# A nanobody against a DUF1788 domain-containing protein

How can antibody loops cover an oily surface while satisfying the polar groups around it? The target, a DUF1788 domain-containing protein from Bacteroidota, poses this problem with a site where helices rich in phenylalanine and leucine adjoin charged residues and exposed backbone. All structures and binding outcomes here are computed, not measured.

Target sequence: MTITQLYEQLANKDFQDPTTGNLYFPAYMYMYDPEQEYQIQAEIQNIRDRLYRPNSYLNVLVIDIFQEFLSFLKGNNFGKKTKYEFFLEQETIKPEKVDESLKRDANSDRFINYLHTRIQEHFSVSGDFEVGYVLVHGFGAIFPYLRASKFLNNFEKYISSRYKIILFYPGEAKEHYNLFGLLNDENLYRAIKLLN

Starting nanobody (VHH): QVQLVESGGGLVQAGGSLRLSCAASGSIYVAIRMGWYRQAPGKQRELVATINLLGFTNYADSVKGRFTISRDNAKNTVYLQMNSLKPEDTAVYYCRHDVYYGDEELSYWGQGTQVTVSS

In silico complex, binder last:
């Protein structure tokens, strides 16, 4: 599936309809070549703009999860310093501890709830839309602190019928327990591959 | 694909300065970490400096205070400003970029650039 074919899929009214059987899947993954990262980021913005236009009139939020993580770290204090400033100071002294702390923060309920709040605020202000999209990218940049499979597992409890979430994943998803093993139970059907 | 090309090496007198740069050709990816390594004749390759996307830097003790690493993400380029050079800094300097690919970290290496510091 090309990026143009992805746009056509998202613009399709049958795909948007939450009431048809196999169309209840709220979460999807689009895989792309990491060597095209900046091209893909530009095309995600183009998809949002095209879906927002009066003919499609869909509510779309684009999230750069790495930039959101930076904002989260800069928005939280550790004494007199932001967490970002504290980690920047400590990484030259205790790099392993900083690495562990960054992984813990990226996987924390606080960060996941921060993202959920951002999404809720976006759709609250929009008011009139019944269904929307959340397009998440930046998993290459946030590696190794947060893997896309772990994000989906942590975030699933917040996903609502008000939107579908599309994860833009650099490279190919392997058959790892990180993606499908965590979805081995009743949640296995919440994420499906959009690639051919 | 991806080729890393170093430049800025050469011959310099002790106490002098050089600025190395390293750019990826033909590709626009996000490097999660960029770095410089060096190898003197008969020695193992050693870390000189790294910088990640958060701006966190790491330096070998032998170069702290004399070398500064920086990066330009728009150009996929890493720099090493080397000041107060000493003869023991003589080595081939290699550039490295680390990239997230699927669930793995991949590394790209440059061919190296010679730095020679004469006394």
């Amino acid at each position: 599936m090309t990026i143009t074919q992805l746009y056509e899929q998202l613009a399709n009214k049958d795909f948007q309809d939450p009431t048809t059987g196999n169309l209840y899947f709220p979460a999807y993954m689009y895989m792309y070549d990491p060597e095209q990262e900046y091209q893909i980021q530009a095309e995600i913005q183009n998809i949002r703009d095209r879906l927002y236009r009066p003919n499609s009139y869909l509510n779309v939020l684009v999230i750069d999860i790495f930039q959101e993580f930076l904002s989260f770290l800069k928005g939280n204090n550790f004494g007199k310093k932001t967490k970002y400033e504290f980690f920047l100071e400590q990484e030259t002294i205790k790099p392993e501890k900083v690495d562990e702390s960054l992984k813990r923060d990226a996987n924390s309920d606080r960060f996941i709830n921060y993202l959920h709040t951002r999404i809720q605020e976006h759709f609250s202000v929009s008011g009139d839309f019944e269904v929307g999209y959340v397009l998440v990218h930046g998993f290459g940049a946030i590696f190794p602190y947060l893997r896309a499979s772990k994000f989906l597992n942590n975030f699933e409890k917040y996903i609502s019928s008000r939107y579908k979430i599309i994860l833009f994943y650099p490279g190919e998803a392997k058959e790892h327990y990180n993606l499908f093993g965590l979805l081995n139970d009743e949640n296995l059907y919440r994420a499906i591959k959009l690639l051919n | 694909q991806v080729q890393l090309v170093e430049s800025g090496g050469g011959l310099v007198q002790a106490g002098g300065s050089l600025r190395l740069s390293c750019a990826a050709s033909g590709s626009i990816y996000v490097a999660i970490r960029m770095g410089w390594y060096r190898q003197a004749p008969g020695k193992q390759r050693e870390l000189v400096a790294t910088i990640n996307l958060l701006g966190f830097t790491n330096y070998a003790d032998s170069v702290k205070g004399r070398f500064t690493i920086s990066r330009d993400n728009a150009k996929n380029t890493v720099y090493l400003q080397m000041n107060s050079l000493k003869p023991e800094d003589t080595a081939v300097y290699y550039c490295r970029h680390d990239v997230y690919y699927g669930d793995e970290e991949l590394s790209y290496w440059g061919q190296g650039t010679q730095v020679t510091v004469s006394s």

Numbering is sequential along each chain, not by an antibody convention. Each variant is built on and compared with the incumbent, the best design so far.

## I32->L

The binder substitution I32->L ranks lower. In CDR1, I32 rests against target F143, while the leucine variant has no reliably modelled placement. The two residues are isomers, so shape may matter more than hydrophobicity here.

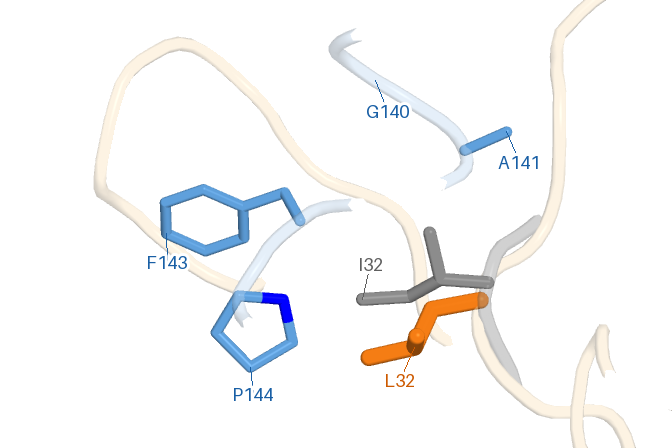
I32->L near target A141 and F143, with the old side chain gray, the new one orange and target residues blue. Here and below, any dashes link polar atoms that lie close in one sampled model; a bond that most other predictions lack is treated as absent in the text.

## V30->S and L53->S

Together, V30->S and L53->S have a negative predicted effect. CDR1's V30 contacts target E37, Y38 and A141, and CDR2's L53 contacts target F66 and A141. With both serines, the binding geometry is uncertain. Removing so much nonpolar surface around A141 may be costly, but neither substitution can be singled out.

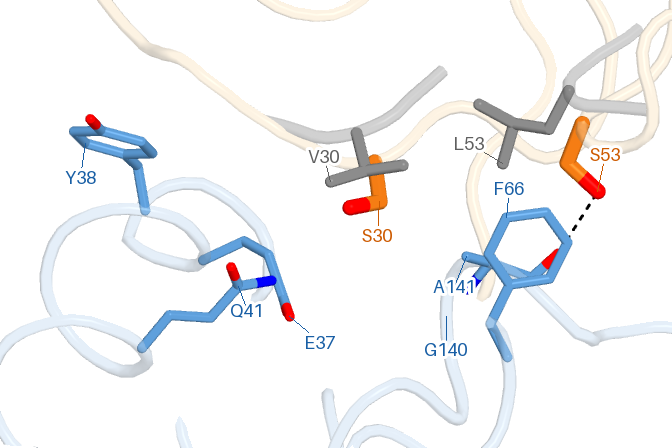
V30->S and L53->S with target E37, Y38, F66 and A141.

## F56->H

F56->H ranks lower. The CDR2 phenylalanine lies among target F87, L88, E91, V98 and L102, a largely nonpolar helical surface. Histidine yields no dependable pose, plausibly because its smaller, polar ring suits these surroundings poorly.

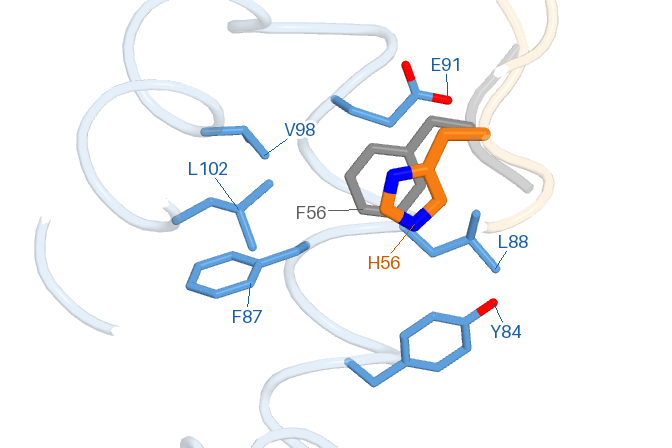
F56->H, laid onto the earlier design's pose, with target F87, L88, V98 and L102.

## L53->W

The predicted effect of L53->W is negative. Leucine sits against target F66 and A141, whereas the tryptophan variant cannot be placed with confidence. The indole may simply need more room than this position offers.

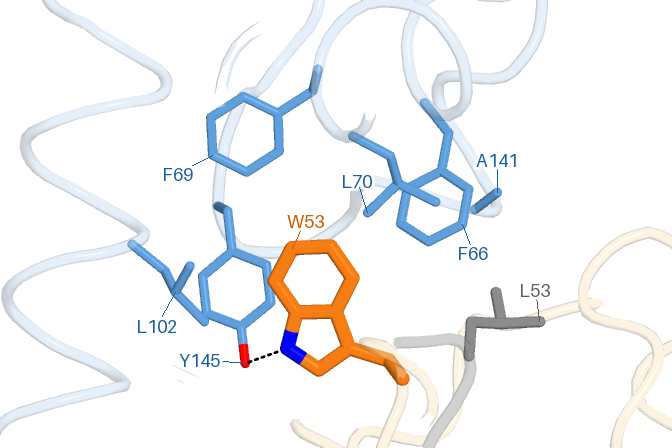
L53->W with target F66, A141 and Y145.

## Y100->F and D103->I

A variant combining Y100->F and D103->I in CDR3 ranks lower. Y100 covers target F139, G140, F143 and P170, while D103 hydrogen-bonds to target Y169 and, through backbone, R147. The substitutions remove a hydroxyl and a carboxylate, and the pose becomes unreliable. Losing polar groups may be responsible, though their shares are unknown.

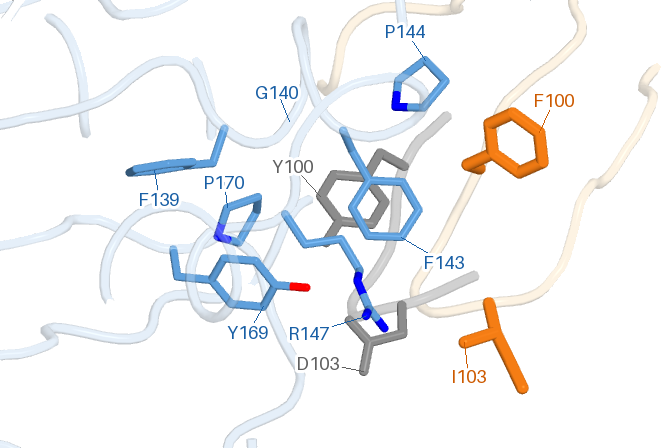
Y100->F and D103->I with target F143, R147, Y169 and P170.

## Y29->W

For Y29->W, the predicted effect is negative. The CDR1 tyrosine leans on target E35, and the larger tryptophan leaves the complex poorly defined. That modest contact does little to explain the result.

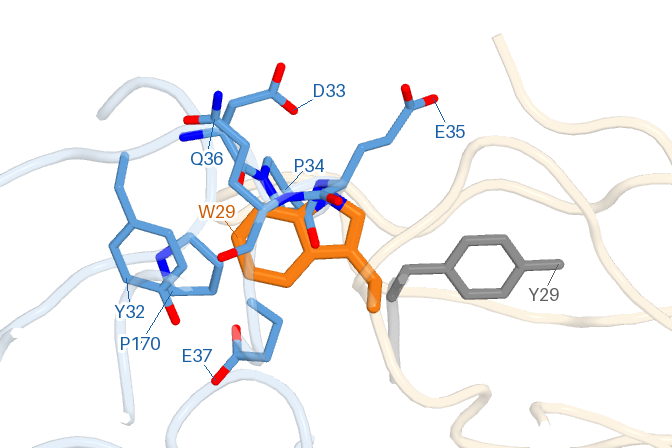
Y29->W, laid onto the earlier design's pose, near target P34 and E35.

## F56->I

F56->I ranks lower, with no trustworthy geometry. Isoleucine stays hydrophobic but lacks the flat ring that spans target F87, L88, V98 and L102. Taken with the histidine variant, this suggests that the position needs both breadth and nonpolar character.

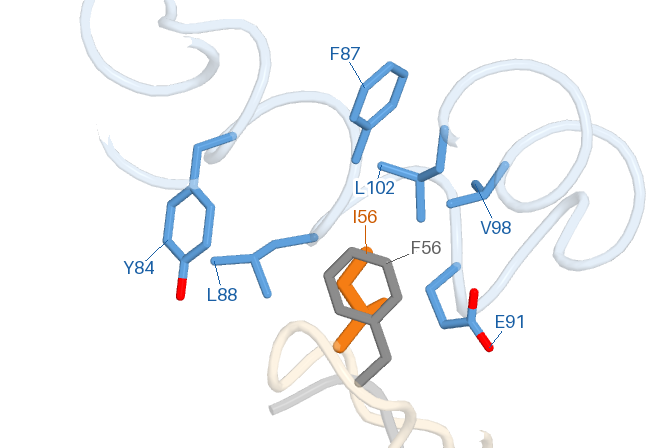
F56->I with target F87, L88, V98 and L102.

## L54->T

Substituting L54->T has a negative predicted effect. This CDR2 leucine reaches target F66, L70, L102 and Y145 and makes a backbone hydrogen bond with target Y84. The threonine variant has no well-determined pose; its short, polar side chain probably underfills this hydrophobic pocket.

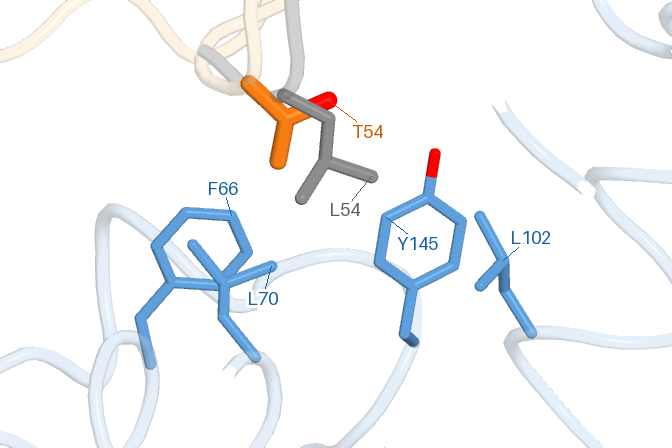
L54->T with target F66, L70, L102 and Y145.

## S27->P

S27->P ranks about level with the incumbent and is not kept. Serine only grazes target E35, and proline grazes E35 and Q36, consistent with a peripheral CDR1 position. Elsewhere, binder T57 loses its backbone hydrogen bond to target E91 without an evident net cost.

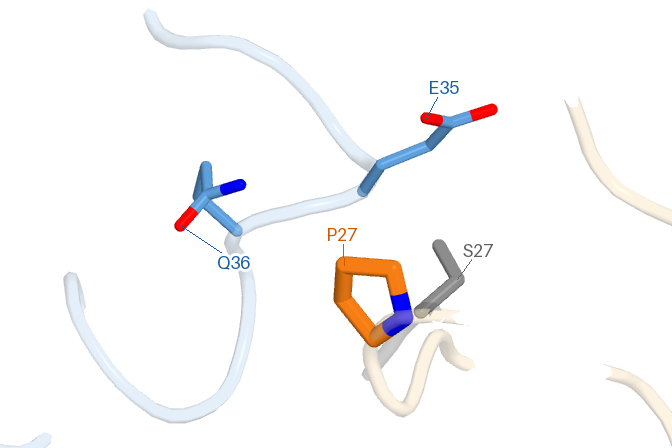
S27->P with target E35 and Q36.

## I32->F and L54->F

The pair I32->F and L54->F ranks far higher and becomes the incumbent. F54 retains leucine's partners, including the hydrogen bond with target Y84, and also reaches target F69. F32, by contrast, makes no persistent contact where isoleucine met target F143.

The pose shifts. Binder Y29 now meets target P34, F56 trades target L102 for Y84, and framework N76 hydrogen-bonds to target Y38. Binder V2 leaves target E35, and the T57 bond to target E91 disappears. Fuller occupation of the pocket by F54 is a plausible explanation, but neither substitution is tested alone.

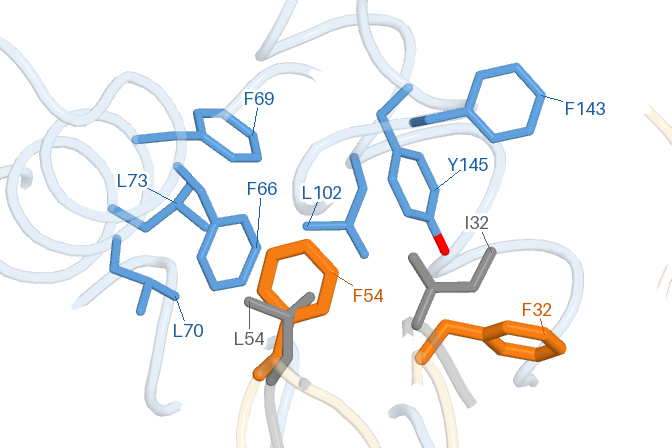
L54->F and I32->F with target F66, F69, L70, F143 and Y145.

## Y29->W and F54->P

With Y29->W and F54->P, the predicted effect is strongly negative. In the incumbent, Y29 touches target P34 and E35, and F54 occupies the pocket around target F66, F69 and L70. The variant has no credible placement. Proline removes the aromatic ring and constrains the backbone, but Y29->W already ranks lower by itself in the starting design, so both may contribute.

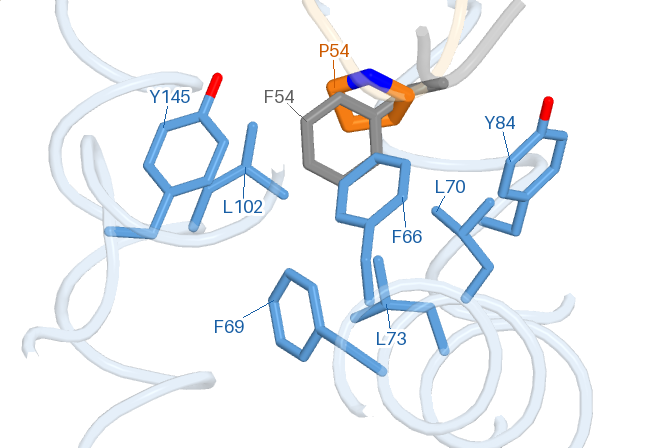
F54->P with target F66, F69, L70 and Y84.

## L53->S

On its own, L53->S ranks higher and is carried forward. Serine keeps contact with target F66 and A141 and adds a hydrogen bond to the A141 backbone. The pose moves again: binder V2, F32 and F56 engage target E35, F143 and L102 respectively, while Y29 leaves target P34 and E35 and F54 leaves target L102.

A small polar residue appears to suit this spot, in keeping with tryptophan's lower rank. The earlier serine variant also carries V30->S and lacks F32 and F54, so either difference could account for its opposite outcome.

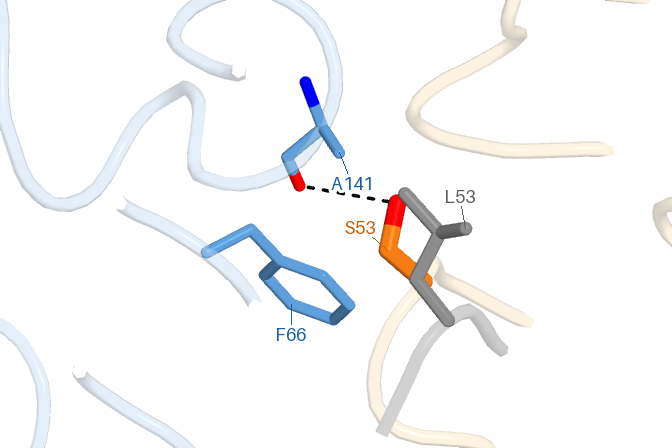
L53->S with target F66 and A141.

## Y101->K

The predicted effect of Y101->K is roughly neutral, and the incumbent stands. The CDR3 tyrosine contacts target P34 and G171; lysine keeps only P34. Meanwhile, binder Y100 gains packing and a hydrogen bond with target Y169, and D103 gains a salt bridge with target R147. These gains may offset the lost ring.

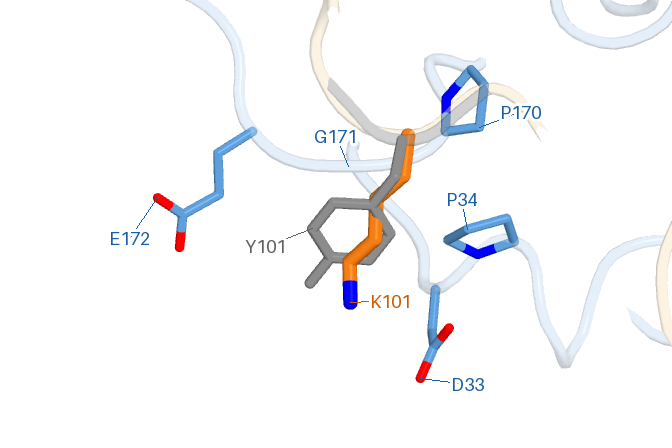
Y101->K with target P34, G171 and E172.

## Y100->M

Y100->M ranks higher and becomes the incumbent. Tyrosine contacts target G140, F143 and P170, and methionine extends that coverage to F139 and Y169. A flexible nonpolar chain may follow this surface better than a rigid ring. Binder F54 also regains target L102, and D103 forms a salt bridge with target R147. That bridge appears in the neutral Y101->K variant too, so it may not suffice to explain the gain.

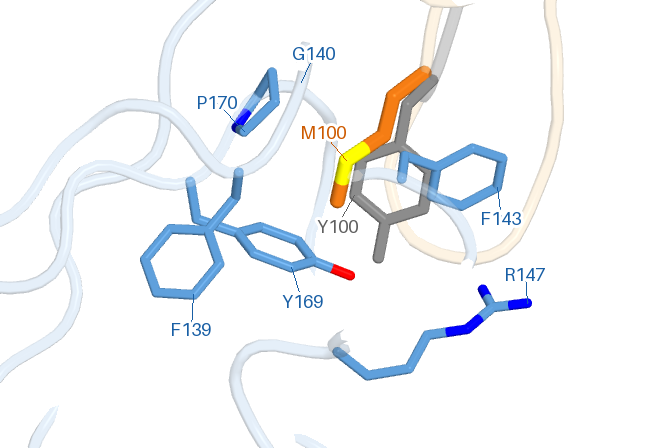
Y100->M with target F139, F143, Y169 and P170.

## N52->V

N52->V has a negative predicted effect and is not kept. The CDR2 asparagine just brushes target Y145, and valine makes no lasting contact. So small a difference hardly explains the outcome; asparagine may help shape the loop.

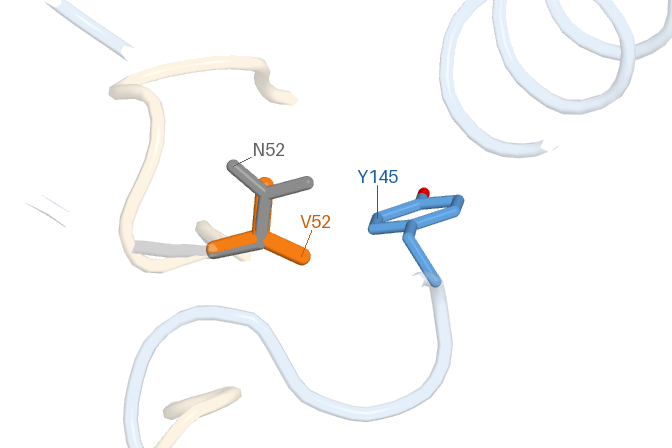
N52->V with target Y145.

## What this target wants

The best design carries I32->F, L53->S, L54->F and Y100->M. It ranks far higher than the start, and its interface is predicted with confidence.

Final sequence: QVQLVESGGGLVQAGGSLRLSCAASGSIYVAFRMGWYRQAPGKQRELVATINSFGFTNYADSVKGRFTISRDNAKNTVYLQMNSLKPEDTAVYYCRHDVMYGDEELSYWGQGTQVTVSS

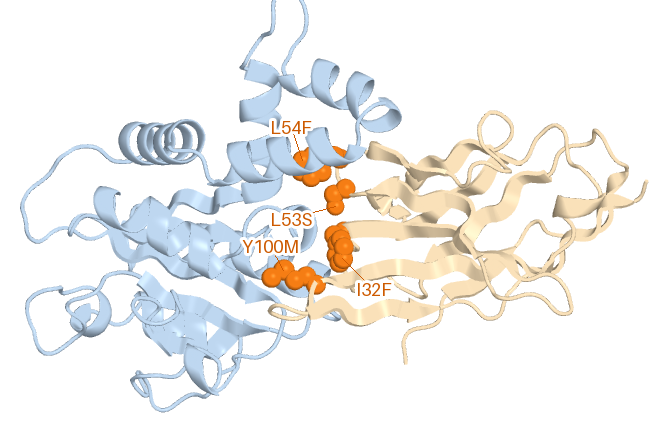
The whole final complex, with the target pale blue, the binder pale orange and side chains that differ from the start as orange spheres.

The predictions favor broad nonpolar rings in CDR2: binder F54 among target F66, F69, L70, L102 and Y145, and F56 against target Y84, F87, L88 and V98. Beside them, they favor a small hydrogen-bonding residue at binder position 53, facing the backbone of target A141.

In CDR3, the favored arrangement has flexible M100 against target F139, F143, Y169 and P170, with acidic D103 retained opposite target R147. In CDR1, V30 stays against target Y38 and A141, and F32 meets target F143, although neither has its contribution isolated. Binder positions 27 and 101 each tolerate the replacement tried.

On the binder, the predictions argue against smaller or polar residues at 54 and 56, tryptophan at 29 or 53, leucine at 32 and valine at 52.